The binder, a nanobody, was modelled against a markedly basic face of a DNA-binding protein from *Halococcus*. The covered surface was made up mainly of helical residues, several of them lysines and arginines, and was bordered by a pair of strands and short loops. Between the charged groups lay a histidine, two tyrosines and a few small residues, so the surface offered both positive charge and places for nonpolar or aromatic contact. Structures and outcomes alike were computed by a structure prediction model; no binding was measured in any assay.

Target sequence: MSVNDYSDTGDESMLDTPDGPRPLVDLTGFQRDILFVLISLDGSNPSGTDVKRHLRETYGEAINHGRLYQNLRDLVDDGLVEKRPVDGRTNAYRVSPAARDRLESHTAWGECCLLALETEGTGRDGG

Starting binder sequence: QVQLAETGGGLVQPGGARTLSCAASESDIYFDVMGWYRQAPGKPRELVAEIEDDGSTEYGDSLKGRFTISRDNAANTVNLQMNNLAPEDTALYYCNALRDSPTGIYDYWGQGTQVTVSS

The two are predicted to dock like this:
């Protein structure tokens, strides 16, 4: 058993525990990007085509609508995205509270990984 | 039950032009995306062009500048203007429409219209 699992030594490293930050291992990069786009559009009641447009701008290339909408359906089915009607025809998408927590955990995990790479060499005075 | 009907296919000479049109059987259905795909024998189906409900467009990589997509939301139709046609544009052209409704995402396809470019 690792002696650093619960940070009872004051280590504070979240990478060493099972309840620390975790990457989005069950999502594709495209699905992760959909979640981040929805976060960035929060408050504007984004439709599927709003997400498509934003991804197109971000990727610099066309976004296949079948690929996008299949992934939106998957995210809704998994409880990571919420879909609701807005004005009788237009649907809005929003990241669920659980998915928001998971995005925060993913970014924290990535940040911890980058810091661990820097400290493996000699210490913390590297930039 | 939504059906998409393509028109405008046929034989055209190299360098020629043609407009494909597609109409939905129910004019009061809202489509989030409408578009055109094509498939030549023995090749995978590929995006030609698509247009979103806000007028935003996307085109297949090699088709920009020669093809123009437009839609008429009141008539629930989508059109593809094809210019400077070449033998490599010979294919079965499919109309496509996607509806993102509260109960599901529905993807509709026409039966296709043949465009043949030959001298």
């Amino acid at each position: 058993m690792s002696v650093n699992d619960y940070s009872d030594t004051g280590d504070e490293s979240m990478l060493d525990t099972p309840d620390g930050p975790r990457p989005l291992v069950d999502l594709t990069g495209f699905q992760r990007d959909i979640l981040f786009v929805l976060i960035s559009l929060d408050g504007s009641n984004p439709s599927g085509t709003d997400v498509k447009r934003h991804l197109r701008e971000t990727y610099g290339e066309a976004i296949n609508h079948g690929r996008l909408y299949q992934n939106l359906r998957d995210l809704v089915d998994d409880g990571l995205v919420e879909k609701r009607p807005v004005d009788g025809r237009t649907n809005a998408y929003r990241v669920s509270p659980a998915a928001r927590d998971r995005l925060e955990s993913h970014t924290a995990w990535g940040e911890c990984c980058l810091l661990a790479l820097e400290t493996e060499g000699t210490g913390r005075d590297g930039g | 039950q939504v059906q998409l009907a393509e028109t405008g296919g046929g034989l055209v000479q190299p360098g020629g032009a043609r407009t494909l049109s597609c109409a939905a059987s129910e004019s009061d259905i809202y489509f989030d995306v409408m578009g055109w795909y094509r498939q030549a024998p023995g090749k995978p189906r590929e995006l030609v062009a698509e247009i979103e409900d806000d007028g935003s467009t996307e085109y297949g990589d090699s088709l920009k500048g020669r093809f123009t997509i437009s839609r008429d939301n009141a008539a629930n139709t989508v059109n593809l203007q094809m210019n400077n046609l070449a033998p490599e544009d010979t294919a079965l052209y499919y109309c496509n429409a996607l509806r993102d409704s509260p109960t599901g995402i529905y993807d509709y396809w026409g039966q296709g219209t043949q465009v043949t470019v030959s001298s």

Residues were numbered sequentially along each chain shown, not by an antibody numbering scheme. In the starting model, three glutamates of the binder's CDR2, Glu50, Glu52 and Glu58, formed salt bridges with the target's Lys52, and the latter two also paired with the target's Arg56. CDR3 supplied Leu98, which lay against the target's His65 and Tyr69, and Asp100, which formed a salt bridge with the target's Lys83. From CDR1, Tyr30 rested on the target's Arg89 and Val33 on His65. This starting binder was the first parent sequence.

## Design 1: Glu58Arg and Pro102Ile

Two edits were made together. Glu58, in CDR2, formed salt bridges with the target's Lys52 and Arg56 and also lay against Ala62. Pro102, in CDR3, made contact with the target's Asn91. The first edit replaced an acid with a base, and the second exchanged one nonpolar residue for another.

The binder bearing Glu58Arg and Pro102Ile was predicted to engage the target far less tightly than the parent sequence did, and neither edit was kept. The model gave no reliable placement of the binder, so no new contacts could be read. Arginine at position 58 would probably have been repelled by the target's Lys52 and Arg56, but this design could not separate its effect from that of Ile102.

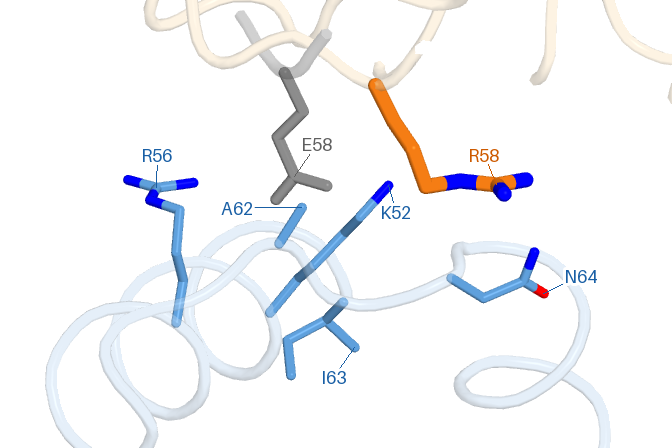
Close-up of Glu58Arg, with the old side chain in gray, the new one in orange and the target's Lys52, Arg56, Ala62, Ile63 and Asn64 in blue. Each close-up shows one of several predicted models, with close polar atoms joined by dashes; a bond that most other predictions lack is treated as absent in the text.

## Design 2: Glu58Trp

The parent sequence was still the starting binder, with Glu58 paired to the target's Lys52 and Arg56 and in contact with Ala62. This edit put a large, uncharged aromatic residue in its place.

Glu58Trp was predicted to leave a weaker binder, and the parent sequence was retained. Trp58 still lay against Arg56, but both salt bridges and the contact with Ala62 were gone. Elsewhere, the backbone hydrogen bond from the binder's Ile105 to the target's Arg73 was also lost. The likely reason was that aromatic contact with Arg56 did not make up for the missing negative charge.

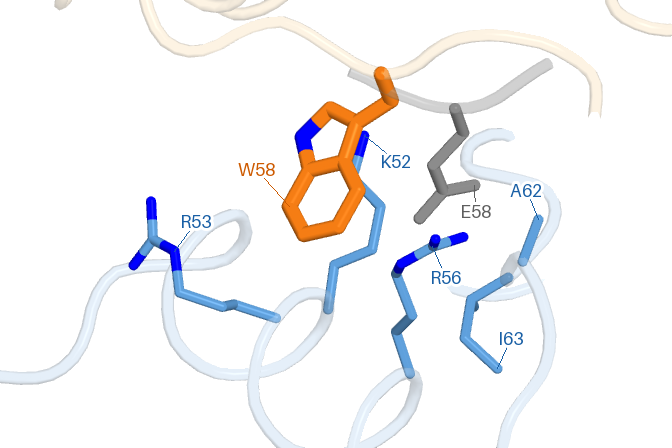
Close-up of Glu58Trp beside the target's Lys52, Arg53, Arg56, Ala62 and Ile63.

## Design 3: Glu50Gln

Glu50, also in CDR2, formed a salt bridge with the target's Lys52, and it both hydrogen-bonded to and lay against His65. Glutamine has nearly the same size and remains polar, but carries no charge.

With Glu50Gln, the predicted association of the binder with the target seemed to deteriorate severely, and Glu50 stayed in the parent sequence. The model did not settle on a dependable arrangement, which left the contacts of Gln50 unknown. Because the two side chains are so alike in size, the loss of charge opposite Lys52 was the most plausible cause.

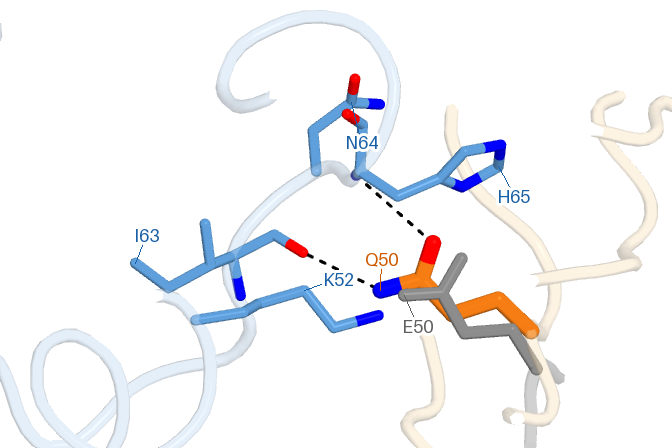
Close-up of Glu50Gln near the target's Lys52, Ile63, Asn64 and His65.

## Design 4: Leu98Ser

The change was made in CDR3, where Leu98 lay against two of the target's ring-bearing residues, His65 and Tyr69. Serine is smaller and polar.

The predicted outcome for binding was a large decline, so Leu98 was retained. Once again the binder could not be placed with confidence, and no contacts were assigned to Ser98. Serine presumably offered too little nonpolar surface to replace what leucine had set against His65 and Tyr69.

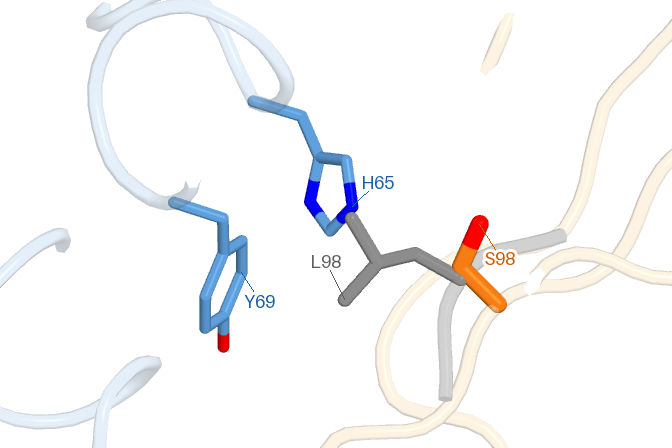
Close-up of Leu98Ser facing the target's His65 and Tyr69.

## Design 5: Glu58Lys

Position 58 was edited again, this time alone and to lysine. In the parent sequence it still held the glutamate that paired with the target's Lys52 and Arg56 and touched Ala62.

The binder bearing Glu58Lys was predicted to engage the target far less tightly than the parent sequence did, and the edit was dropped. The model could not fix the position of the binder reliably. Like arginine in the first design, lysine brought positive charge towards Lys52 and Arg56, and repulsion was again the likely reason. Here no second edit complicated the reading.

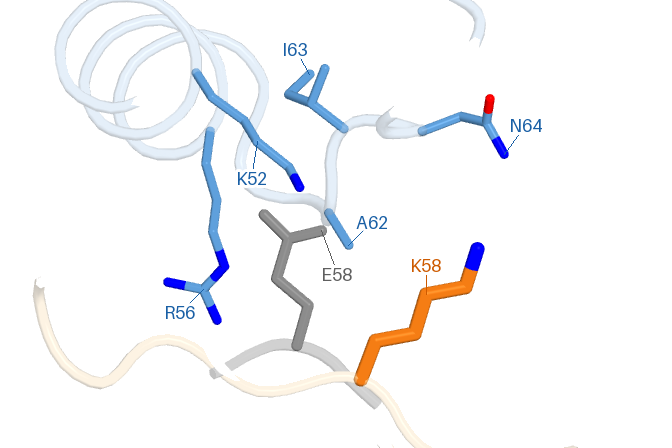
Close-up of Glu58Lys with the target's Lys52, Arg56, Ala62, Ile63 and Asn64.

## Design 6: Glu52Leu

Glu52, the middle of the three CDR2 glutamates, formed salt bridges with the target's Lys52 and Arg56 and lay against Thr49. Leucine is of moderate size and nonpolar, so this edit gave up the charge.

Glu52Leu was predicted to leave a stronger binder, and Leu52 was carried forward into a new parent sequence. It made contact with the target's Thr49, Lys52 and Arg53, while the binder's Tyr30 gained a contact with Thr90. A plausible reason was that leucine packed well against the nonpolar parts of these side chains, which outweighed the two lost salt bridges.

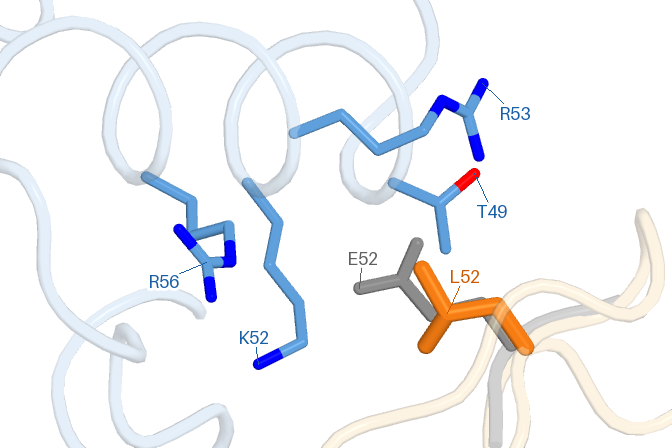
Close-up of Glu52Leu near the target's Thr49, Lys52, Arg53 and Arg56.

## Design 7: Glu50Tyr

In the new parent sequence, Glu50 kept its salt bridge with the target's Lys52. The edit replaced it with tyrosine, a larger aromatic residue without a charge.

With Glu50Tyr, the association seemed, by prediction, to deteriorate, and Glu50 was kept. Tyr50 lay against Lys52 but could not form a salt bridge with it, and the neighbouring Leu52 lost its contact with the target's Arg53. As with glutamine at this position, the missing negative charge was the probable cause.

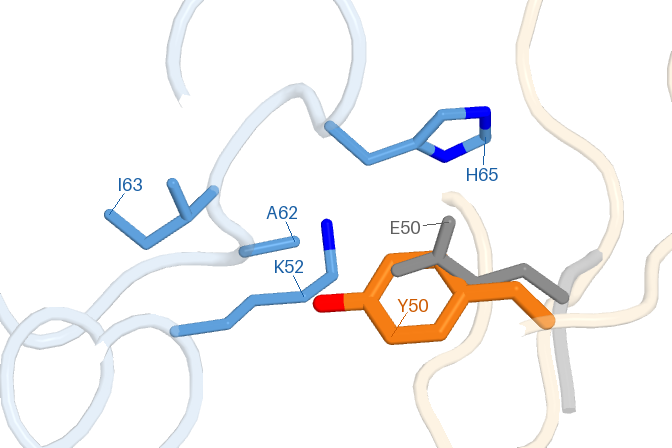
Close-up of Glu50Tyr beside the target's Lys52, Ala62, Ile63 and His65.

## Design 8: Leu52Gln

The change was made at the position edited two designs earlier. Leu52 lay against the target's Thr49, Lys52 and Arg53. Glutamine is of similar size, but polar.

The predicted outcome for binding was a decline, and Leu52 remained in the parent sequence. Gln52 kept its contact with Thr49 and lost those with Lys52 and Arg53. This suggested that the nonpolar character of leucine, more than its size, had been useful here.

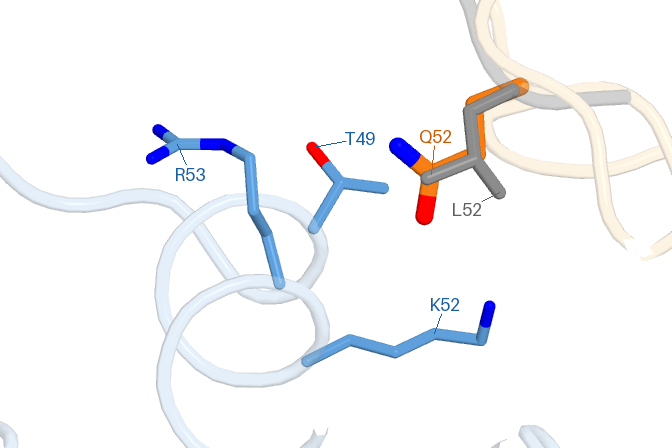
Close-up of Leu52Gln with the target's Thr49, Lys52 and Arg53.

## Design 9: Asp100Tyr

Asp100, in CDR3, had one of the densest sets of contacts in the interface. It formed a salt bridge with the target's Lys83, a hydrogen bond to Tyr93 and a backbone hydrogen bond to Asn91, and it lay against Tyr69 and Tyr93. The edit introduced a much larger, uncharged aromatic side chain.

The binder bearing Asp100Tyr was predicted to engage the target far less tightly than the parent sequence did, so Asp100 was kept. No trustworthy placement emerged from the model. Tyrosine could not supply the negative charge facing Lys83, and its bulk may also have been hard to fit.

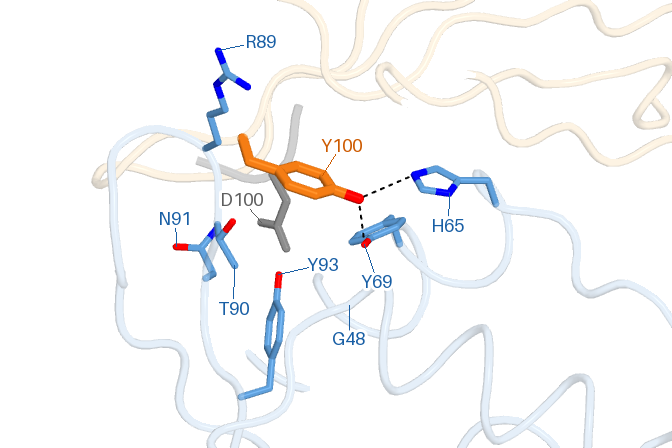
Close-up of Asp100Tyr near the target's Gly48, His65, Tyr69, Arg89, Thr90, Asn91 and Tyr93.

## Design 10: Asp100Ser

The same aspartate, with the same contacts to Tyr69, Lys83, Asn91 and Tyr93 of the target, was next replaced by serine, which is small, polar and uncharged.

Asp100Ser was predicted to leave a much weaker binder, and the parent sequence again stood unchanged. The binder's position was too uncertain for its contacts to be described. Since serine is no larger than aspartate, bulk could not account for this result; the absence of negative charge was the simpler explanation for both edits.

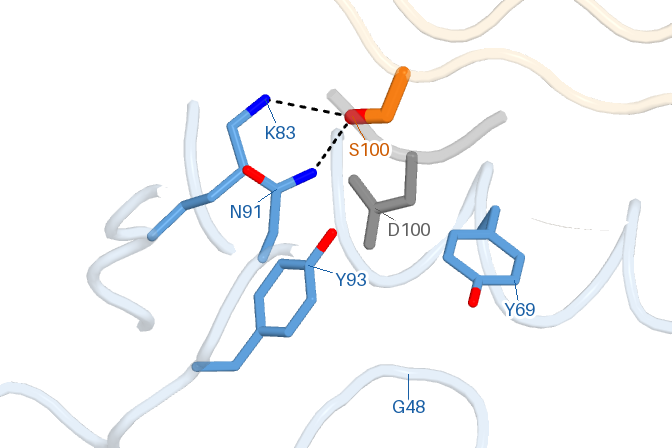
Close-up of Asp100Ser facing the target's Gly48, Tyr69, Lys83, Asn91 and Tyr93.

## Design 11: Tyr30His

Tyr30, in CDR1, lay against the target's Arg89 and Thr90 at the edge of the interface. Histidine is also aromatic, but smaller.

With Tyr30His, the predicted association seemed to hold at about the same level. The edit was not adopted, and Tyr30 stayed. His30 kept the contact with Arg89 and lost the one with Thr90. An aromatic ring against Arg89 may have been sufficient at this position.

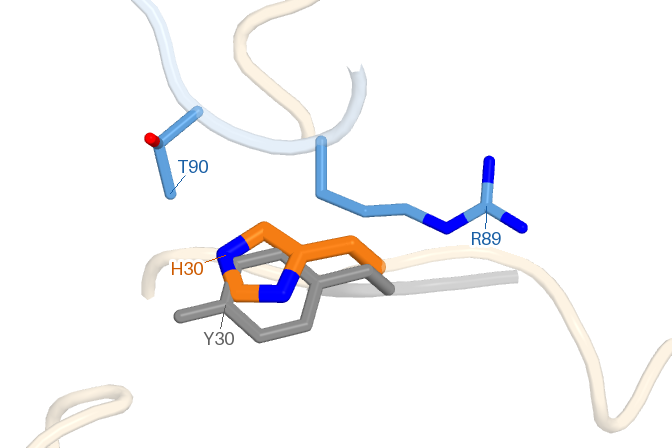
Close-up of Tyr30His beside the target's Arg89 and Thr90.

## Design 12: Ser101Gly

The change was made in CDR3, where the backbone of Ser101 hydrogen-bonded to the target's Lys83. Glycine removed the side chain and left the backbone in place.

The predicted outcome for binding was essentially no change, and Ser101 was retained. The backbone of Gly101 hydrogen-bonded to both Lys83 and Asn91, whereas the adjacent Pro102 lost its contact with Asn91. The result was understandable if the serine side chain contributed little, since the recorded bond came from the backbone.

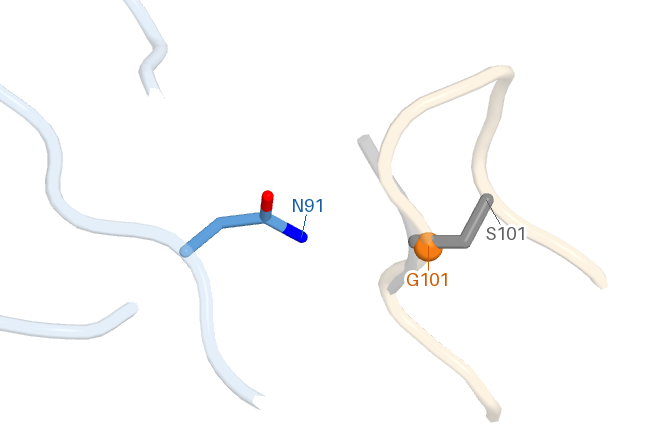
Close-up of Ser101Gly near the target's Asn91.

## Design 13: Tyr30Trp and Glu58Asn

Two edits were again made together. Tyr30 lay against the target's Arg89 and Thr90; tryptophan is a larger aromatic residue. Glu58 formed a salt bridge with the target's Arg56 and lay against Arg56 and Ala62; asparagine is smaller, polar and uncharged.

The binder bearing both edits was predicted to engage the target more tightly than the parent sequence did, and Trp30 and Asn58 were both carried forward. Trp30 lay against Arg89. Asn58 hydrogen-bonded to Arg56 and kept its contacts with Arg56 and Ala62. Nearby, the binder's Asp53 made contact with Thr49 and formed a salt bridge with Arg53, which Asp54 also touched, while Ile105 lost its backbone hydrogen bond to Arg73. The new acidic contacts with Arg53 may have helped, but the gain could not be assigned to either edit.

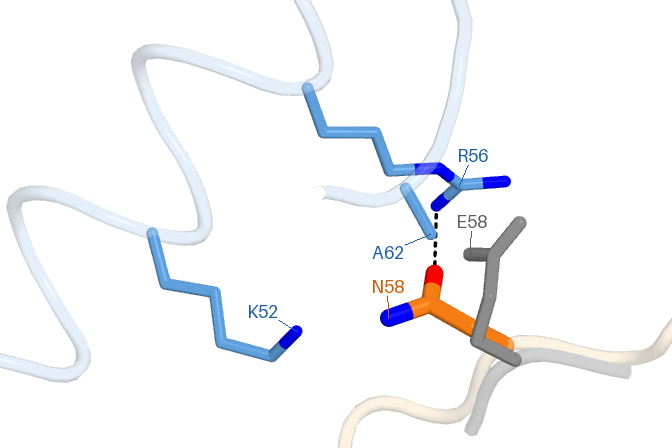
Close-up of Glu58Asn with the target's Lys52, Arg56 and Ala62.

## Design 14: Val33Ile

Val33, in CDR1, made only marginal contact with the target's Thr49 and His65. Isoleucine is slightly larger and equally nonpolar.

Val33Ile was predicted to leave a stronger binder, and Ile33 entered the parent sequence. It lay against Thr49 and Lys52, although the hydrogen bond from the binder's Asn96 to His65 was lost. The extra nonpolar surface probably made for fuller contact.

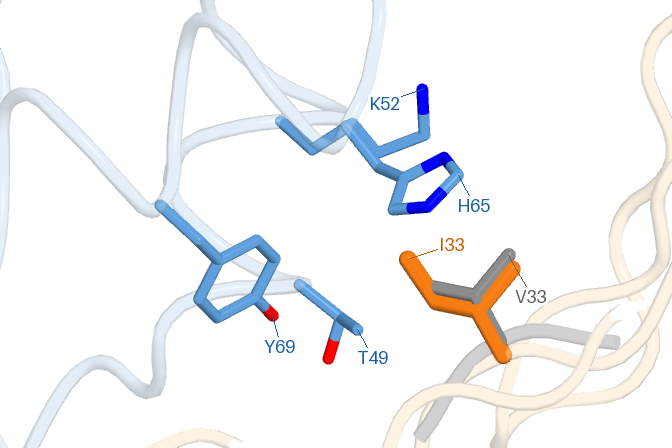
Close-up of Val33Ile near the target's Thr49, Lys52, His65 and Tyr69.

## Design 15: Ile105Leu

Ile105, in CDR3, lay against the target's Tyr69. Leucine has the same size and nonpolar character, but a different shape.

With Ile105Leu, the association was predicted to hold at about the same level, and Ile105 was kept. Leu105 still lay against Tyr69. Around it, Asp100 exchanged its salt bridge with Lys83 for a hydrogen bond to Asn91, the Ser101 backbone bond moved from Lys83 to Asn91, Pro102 lost its contact with Asn91, and Asp32 gained a hydrogen bond to Thr90. The close similarity of the two side chains fitted the unchanged outcome, though the contacts did not show how the surrounding shifts balanced.

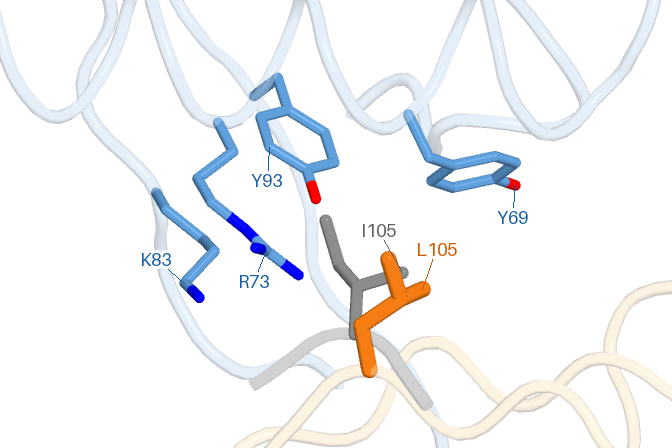
Close-up of Ile105Leu beside the target's Tyr69, Arg73, Lys83 and Tyr93.

## The final binder and what the target favored

The best design was therefore the one completed by Val33Ile. It carried Tyr30Trp, Val33Ile, Glu52Leu and Glu58Asn, and was predicted to bind far more strongly than the starting binder, with a confidently modelled interface.

Final binder sequence: QVQLAETGGGLVQPGGARTLSCAASESDIWFDIMGWYRQAPGKPRELVAEILDDGSTNYGDSLKGRFTISRDNAANTVNLQMNNLAPEDTALYYCNALRDSPTGIYDYWGQGTQVTVSS

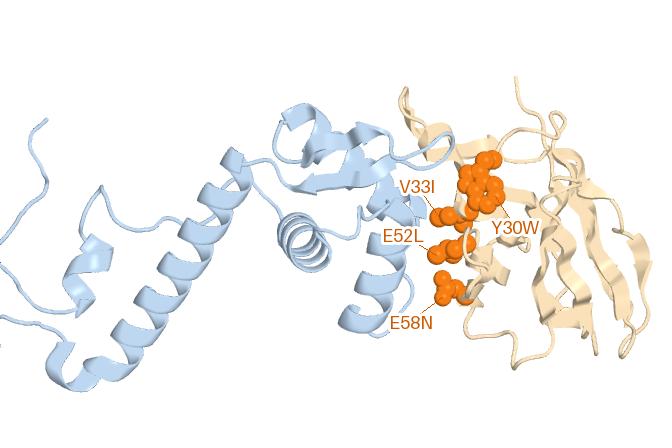
The whole final complex, with the target in pale blue, the binder in pale orange and the side chains that differ from the start shown as orange spheres.

Taken together, the predictions favored a binder that met this basic surface with a few well-placed acids and filled the space between them with nonpolar side chains. Position 50 called for glutamate opposite the target's Lys52, since both uncharged replacements were predicted to be worse. Position 100 called for aspartate near Lys83, Asn91 and Tyr93; tyrosine and serine each brought a large predicted loss. Its salt bridge with Lys83 was not indispensable in every setting, however, because the Ile105Leu design lost it at no predicted cost.

Acids were not favored everywhere. At position 52, leucine was predicted to be better than either glutamate or glutamine, in keeping with nonpolar contact along Thr49, Lys52 and Arg53. Position 33 favored isoleucine over the smaller valine, and position 98 favored leucine over serine against His65 and Tyr69. At position 105, isoleucine and leucine served about equally well against Tyr69.

Position 58 was best kept free of positive charge near Lys52 and Arg56, and tryptophan was also unfavorable there. Asparagine was acceptable alongside Trp30, but its own contribution remained unknown. Position 30 appeared to suit an aromatic residue against Arg89: tyrosine and histidine were predicted to be equivalent, while any advantage of tryptophan was not separated from that of Asn58. At position 101, the backbone seemed to matter more than the side chain. Position 102 remained unresolved, because its only edit was tested together with a charge reversal.